The target was a nitrogen fixation protein from Alphaproteobacteria.

Target sequence, possibly a single domain of the protein: MRIAVTSQNFRTVTGHAGKTRRFLLYEVGADGEPNETGRLDLPKDMTVHSASPDAPHPLDDCDCIVTGSCGEGFPRKMARRHISVYVTDLTDPAAAVRAAASGRTTH

Starting nanobody, numbered sequentially along its chain: QVQLQESGGGLVQAGGSLRLSCAVSGITISDYSMYWYRQAPGKQRELVAIIMIGDRTFYADSAKGRFTISRDNTKNTVYLQMDNLKPEDTAVYYCNAIRGGDDYWGQGTQVTVSS

Backbone model:
Amino acid sequence: MRIAVTSQNFRTVTGHAGKTRRFLLYEVGADGEPNETGRLDLPKDMTVHSASPDAPHPLDDCDCIVTGSCGEGFPRKMARRHISVYVTDLTDPAAAVRAAASGRTTH
Amino acid sequence: QVQLQESGGGLVQAGGSLRLSCAVSGITISDYSMYWYRQAPGKQRELVAIIMIGDRTFYADSAKGRFTISRDNTKNTVYLQMDNLKPEDTAVYYCNAIRGGDDYWGQGTQVTVSS
């Protein structure tokens, strides 16, 4: 399971998922443990807000996006790409990823 | 200081292959998302490929299945292997490095694919 976390500082969960350029990339295997596998700095014109909804996107490889906040249309945009959205007030990325992967809902 | 130097472009017949190189100094490429863009005459610059921190890759539709982005951290160099080239691949190809507020570009290398 591949999960991207919006993170402007690469240390904590941040918000504004549609306009964020920076993501921590995690994989969660059969053991349920989140492993940071990479980081993504999107080009300025490829934020979800700016990108064409029908064009391939670097985030398309992910099953889920974890974020502190997003606009009302963001979950719908991600659903068209088969990406779920998990909104959380957790600030630790690994904890937030673990919560999202377990199917728990937080707010 | 930071320099991105593309090379390996040239003239090739349709169906042929080229390998572009982007030699980088002043930064360590493993700390950056590295990009290839291209710009054909009279057209907007378009994304071709990304290699992310952690070595995940992404390809634009025009490149998928034909082009491969890679890097060699010991040479601090990014590559674009281009196979089965078509006339519509004719463009100046640019290397780009992004990390947060850092956004570095090379000067480009010309690729010309004859029919």

All structures and binding effects here were predicted by computation, not measured.

## Mutant 1: Y35W+R56M

The Y35W+R56M form of the binder was predicted to grip the target far less tightly. In the starting design, our first baseline, Y35 in CDR1 hydrogen-bonded to the backbone of target D41 and rested against target P43. R56 in CDR2 lay against target L25 and R2, despite sharing the latter's charge. The mutant could not be docked reliably, so we could not tell whether the bulkier ring or the lost arginine was responsible.

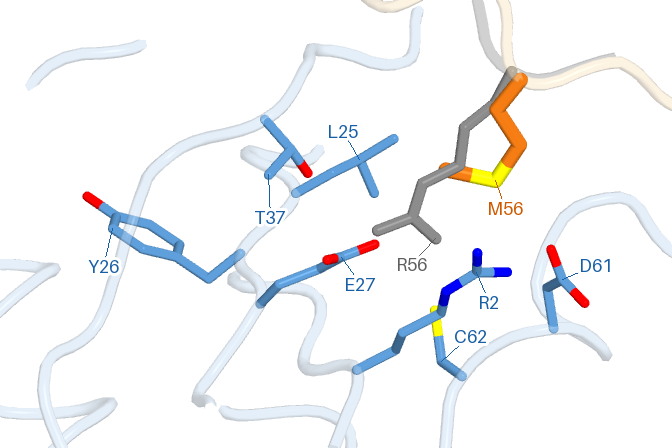
R56M laid onto the baseline pose near target R2, L25 and D61, with the old side chain gray, the new one orange and target residues blue. Only one of the repeated predictions is pictured each time, with dashes for its possible hydrogen bonds; the text follows the consensus of the predictions, so the two can differ.

## Mutant 2: S33D+G101S

S33D+G101S likely disfavored complex formation, and strongly. S33 in CDR1 had also hydrogen-bonded to the backbone of target D41, while G101 in CDR3 only grazed target R22. No dependable complex emerged. An aspartate beside the acidic D41 might have been repelled, though the two replacements were not separated.

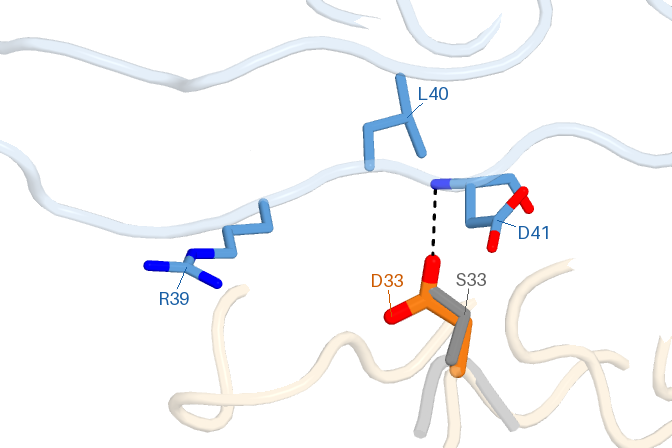
S33D beside target R39, L40 and D41.

## Mutant 3: R99S

When R99S was made in this binder, predicted binding stayed about the same. R99 in CDR3 had merely brushed target R22 and D41, and serine still brushed D41. The long, charged side chain apparently contributed little, and the baseline was kept.

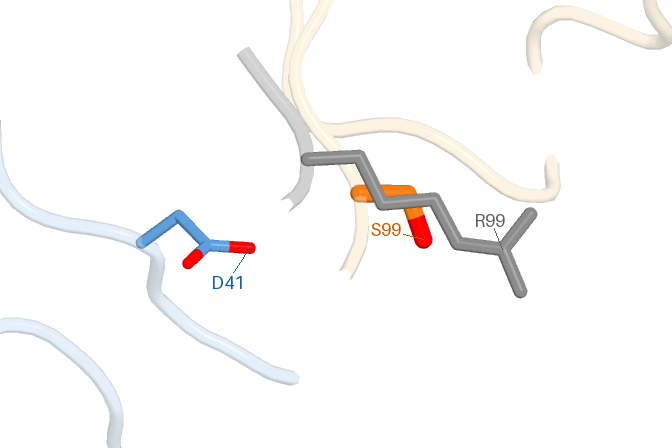
R99S near target D41.

## Mutant 4: S33V+G54S

In silico, S33V+G54S sharply lowered affinity for the target. Valine had no hydroxyl to continue serine's hydrogen bond to target D41. G54 in CDR2 had sat just within reach of target T37 and G38, where a side chain might have been awkward. With the mutant's placement uncertain, either explanation remained possible.

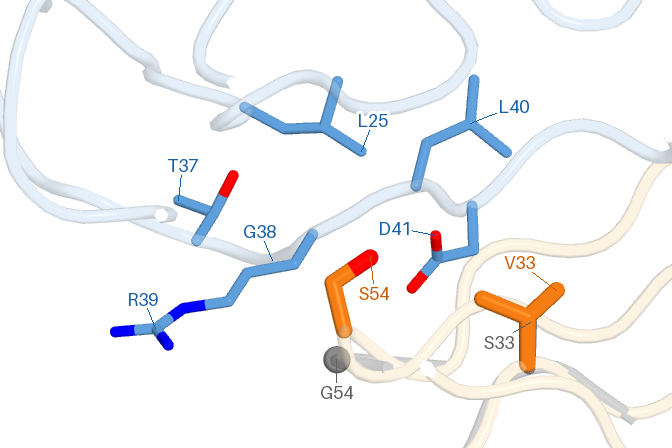
S33V+G54S laid onto the baseline pose along target T37 to D41.

## Mutant 5: I98E

The I98E form was predicted to hold the target about as tightly as the baseline. I98 in CDR3 had leaned on target D41 and P43. Glutamate exchanged those contacts for a salt bridge with target R21, while binder I50 picked up P43. The trade seemed roughly even, and isoleucine stayed.

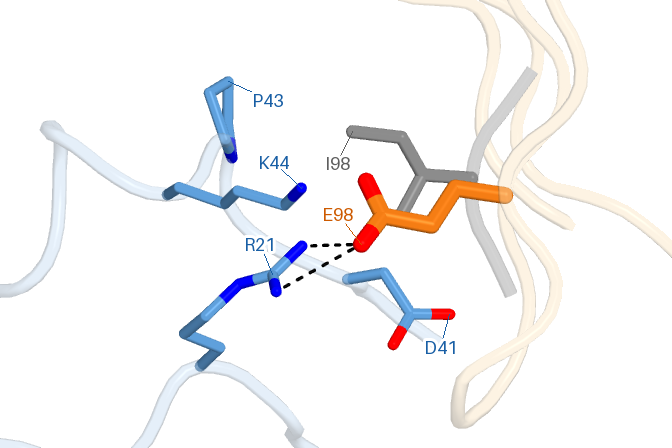
I98E among target R21, D41, P43 and K44.

## Mutant 6: S33R

S33R was predicted to weigh heavily against complex formation, and it gave no credible binding mode. Arginine might have looked like a natural partner for target D41, but serine had been bonding to that residue's backbone. So long a side chain probably could not fit this close to the target strand.

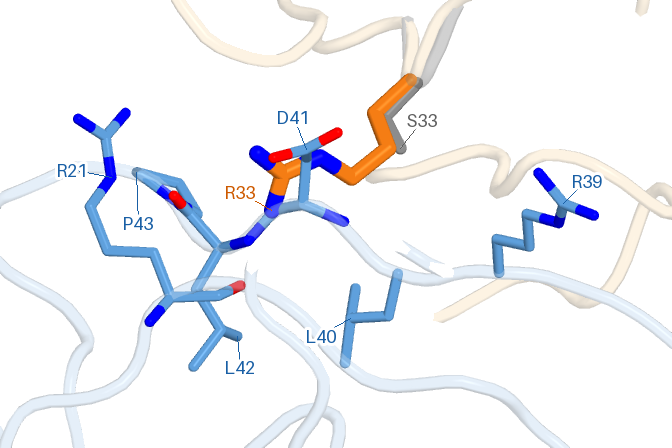
S33R laid onto the baseline pose near target R21 and R39 to P43.

## Mutant 7: Y35R+F58Q

With Y35R+F58Q, computed binding went down steeply. F58 in CDR2 had covered target P56, H57 and P58, ring-shaped residues well suited to an aromatic partner, and Y35 had engaged target D41 and P43. Replacing both aromatics with flexible polar chains plausibly cost that packing, but no trustworthy structure showed which mattered more.

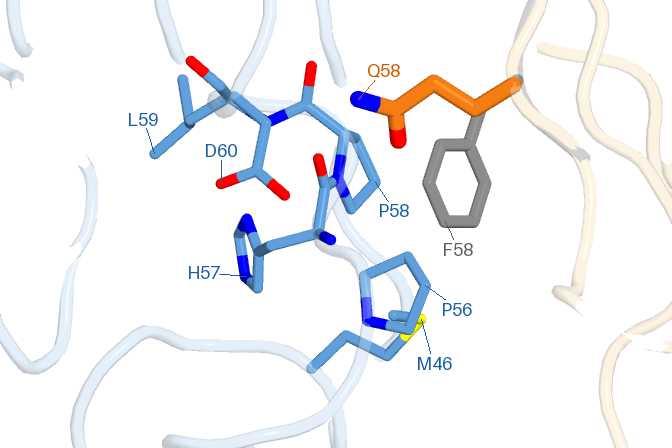
F58Q laid onto the baseline pose near target M46, P56, H57 and P58.

## Mutant 8: I53W

In silico, I53W greatly reduced affinity. I53 in CDR2 had formed a backbone-to-backbone hydrogen bond with target R39 and nestled against the same residue. Tryptophan could in principle have kept that bond, so its bulk was the likelier problem, although the modelled complex was too uncertain to confirm this.

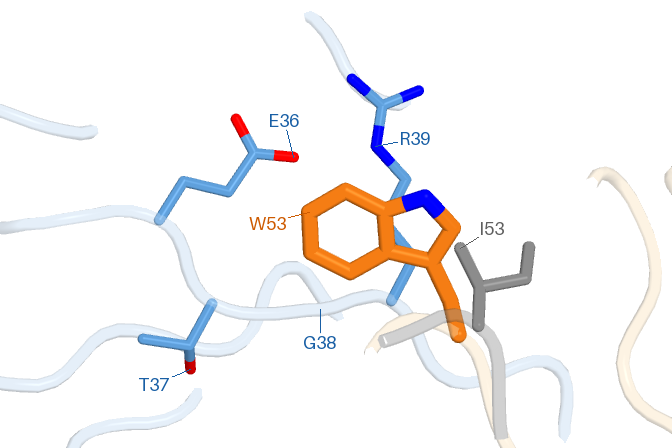
I53W laid onto the baseline pose beside target E36 to R39.

## Mutant 9: S33N

The S33N form was predicted to grip the target far more tightly. Where serine had bonded to the backbone of target D41, asparagine bonded to the backbones of both R39 and D41 and settled against L40 between them. An amide can donate and accept hydrogen bonds, and this one apparently had the right reach for the exposed edge of the strand. S33N became the baseline.

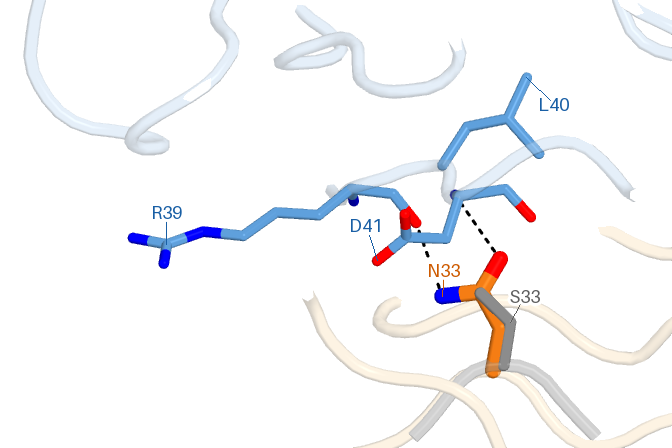
S33N against target R39, L40 and D41.

## Mutant 10: Y35F+I53K

Y35F+I53K likely made complex formation much less favorable. Phenylalanine lacked the hydroxyl with which Y35 reached the backbone of target D41, and lysine brought a positive charge to the position facing target R39. Either could have hurt, and the prediction offered no reliable arrangement to distinguish them.

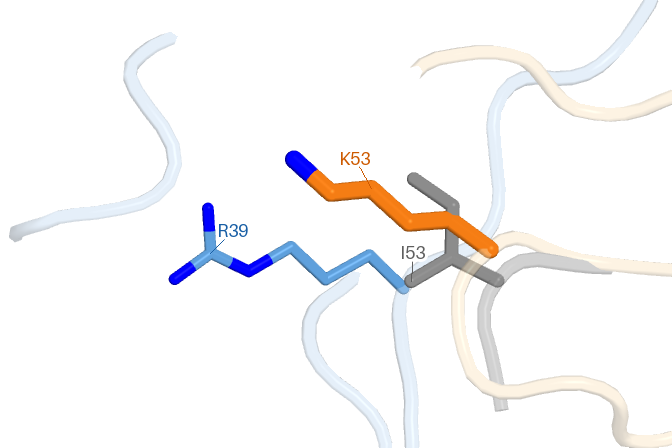
I53K beside target R39.

## Mutant 11: M52F

When M52F was made, predicted binding fell a long way, leaving no convincing complex. M52 in CDR2 had rested on target L40. Phenylalanine was hydrophobic too, so shape was the probable issue: methionine can bend around a neighbor in ways that a rigid ring cannot.

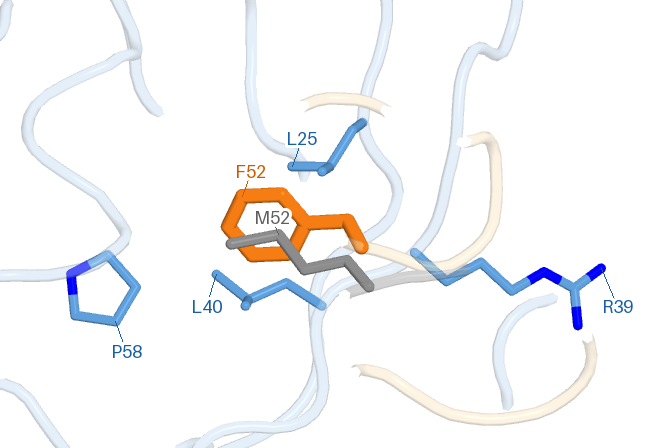
M52F near target L25, R39, L40 and P58.

## Mutant 12: G54S+I98L

In silico, G54S+I98L lowered affinity drastically, and the binder's position became unclear. In the baseline, G54 skimmed target T37 and G38, and I98 touched target D41. Both mutants containing G54S had now fared badly, which cast suspicion on losing the glycine, but that replacement had not been tested alone.

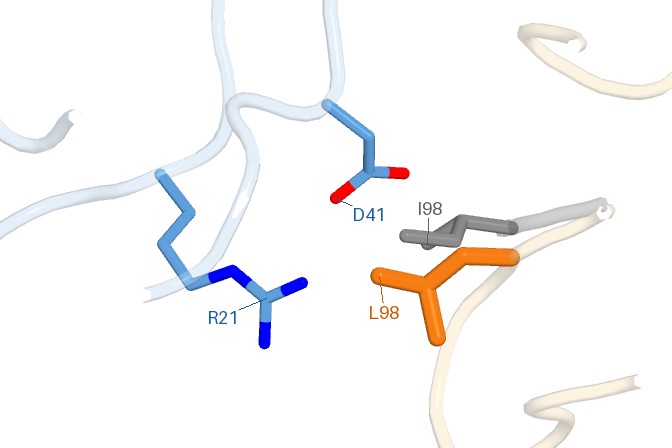
I98L laid onto the baseline pose near target R21 and D41.

## Mutant 13: G100I+G101E

The G100I+G101E form was predicted to hold the target more tightly. G100 in CDR3 had used its backbone to hydrogen-bond with target R22 and D41. Isoleucine preserved those bonds and added side-chain packing against target F10 and R22. E101 lost glycine's faint touch on R22 and found no lasting partner. The contacts thus pointed to I100, though the replacements came together, and both entered the baseline.

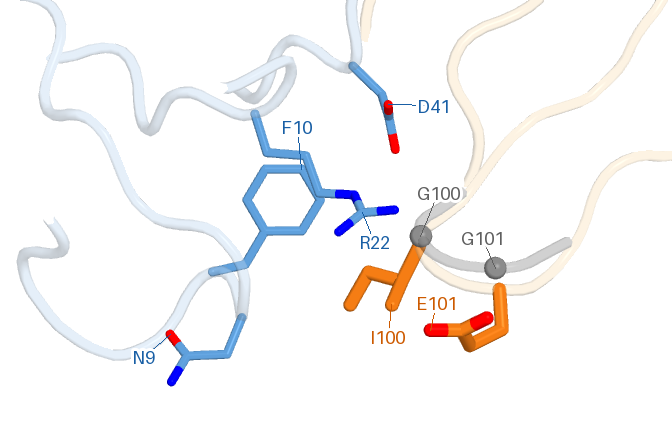
G100I+G101E near target N9, F10, R22 and D41.

## Mutant 14: R56G+I100G

R56G+I100G likely disfavored complex formation by a wide margin. In this baseline, R56 lay against target R2 and L25 and formed a salt bridge with target D61, all of which glycine gave up. G100 retained a backbone bond to target D41 but let go of F10 and R22. Elsewhere, binder I98 lost touch with D41, while N33 regained contact with target L40. Stripping side chains from two separate patches plausibly explained the loss.

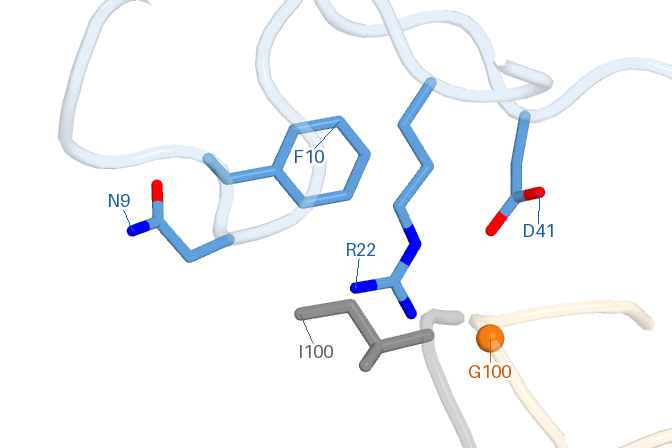
I100G near target N9, F10, R22 and D41.

## Mutant 15: I98R+D102E

With I98R+D102E, predicted binding went up. Isoleucine had simply rested against target D41, whereas arginine formed a salt bridge with it, at the price of approaching the like-charged target R21. Binder N33 also recovered its packing against target L40. CDR3 position 102 had no consistent target contact before or after, so the salt bridge was the plausible, though unisolated, source of the gain. Both replacements joined the baseline.

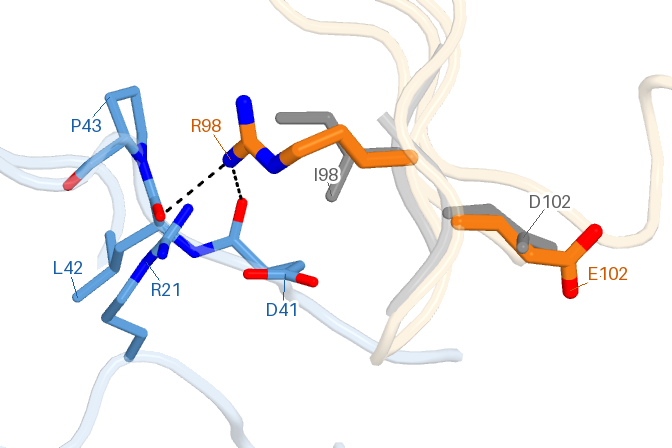
I98R+D102E near target R21, D41, L42 and P43.

## Mutant 16: N33T+I100G

In silico, N33T+I100G cut affinity severely. Threonine kept the hydrogen bond to the backbone of target D41 but lost R39 and L40. Glycine surrendered the packing against target F10 and R22, offering only a backbone bond to D41. Binder R98 also lost its salt bridge, and a new contact between binder M52 and target P58 evidently did not compensate.

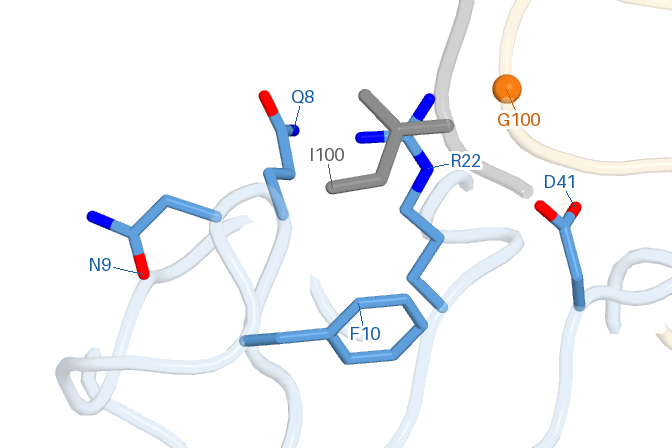
I100G near target Q8, N9, F10, R22 and D41.

## Mutant 17: N33T+I53V

The N33T+I53V form was predicted to grip the target much more weakly. Valine preserved both the backbone bond and the packing that I53 had made with target R39. Threonine again bonded only to target D41, giving up R39 and L40. The visible damage therefore lay at position 33, although the smaller valine might have contributed.

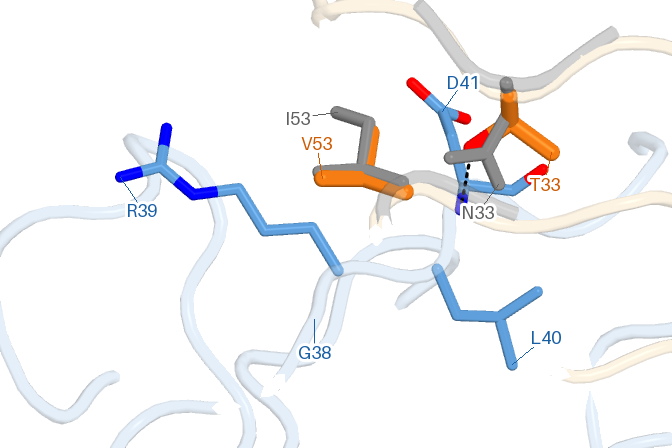
N33T+I53V along target G38 to D41.

## Mutant 18: I100G

I100G likely disfavored complex formation. Glycine made a backbone bond to target D41 but left F10 and R22 uncovered, and binder N33 slipped off target L40. This single replacement showed that isoleucine helped the prediction in its own right. The drop was milder than with N33T+I100G, which suggested that threonine had carried its own cost.

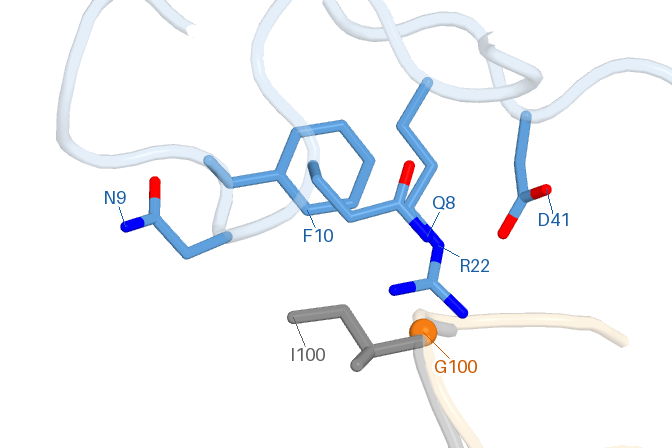
I100G beside target Q8, N9, F10, R22 and D41.

## Mutant 19: N33T+R98L

When N33T+R98L was made, computed binding went down sharply. Threonine now only skimmed target R39, L40 and D41, without asparagine's hydrogen bonds. Leucine escaped the like charge of target R21 but reduced the salt bridge with D41 to plain packing. Weakening the polar attachments to this strand at both positions probably accounted for the decline.

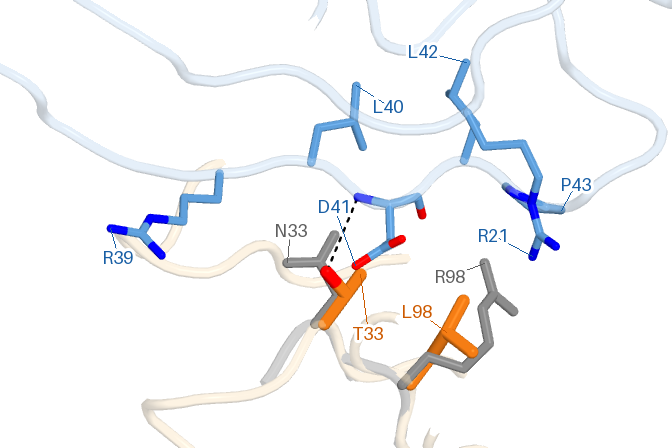
N33T+R98L near target R21 and R39 to P43.

## What the predictions favored

The best design overall was mutant 15, which carried S33N+I98R+G100I+G101E+D102E. It had a confidently modelled interface and was predicted to bind far better than the starting nanobody.

Final sequence: QVQLQESGGGLVQAGGSLRLSCAVSGITISDYNMYWYRQAPGKQRELVAIIMIGDRTFYADSAKGRFTISRDNTKNTVYLQMDNLKPEDTAVYYCNARRIEEDYWGQGTQVTVSS

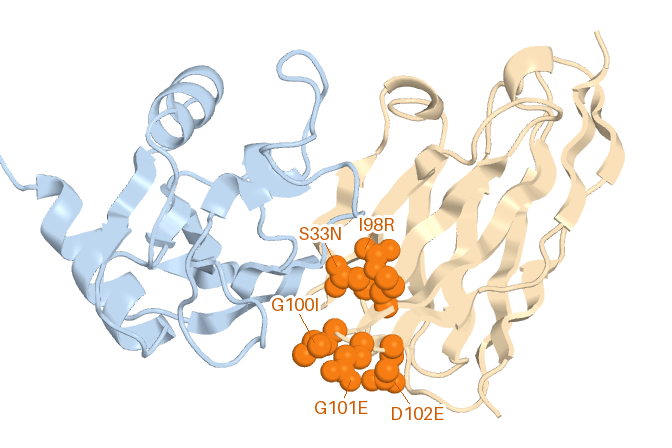
The whole final complex, with the target pale blue, the binder pale orange and side chains that differ from the start as orange spheres.

The predictions favored a binder that followed the target strand from R39 to D41. The clearest preference was for a compact, neutral amide at binder position 33, bonding to the strand's backbone. Along the same strand, binder Y35 supplied a hydroxyl, I53 a backbone bond and modest hydrophobic bulk, and M52 a flexible cover for target L40.

Around that core, the favored design had a hydrophobic side chain at position 100 against target F10 and R22, and an arginine at 98 paired with target D41. Binder R56 reached target L25 and D61, the aromatic F58 covered target M46 and P56 to P58, and binder L47 and I50 met target P43. Position 99 tolerated serine, and the glutamates at 101 and 102 had no demonstrated role.

The predictions argued against arginine at 33, large aromatics at 52 or 53, and a return to glycine at 100. They also discouraged threonine, valine or aspartate at 33 and the replacements tried at Y35, G54, R56 and F58, though each of those was seen only alongside another change.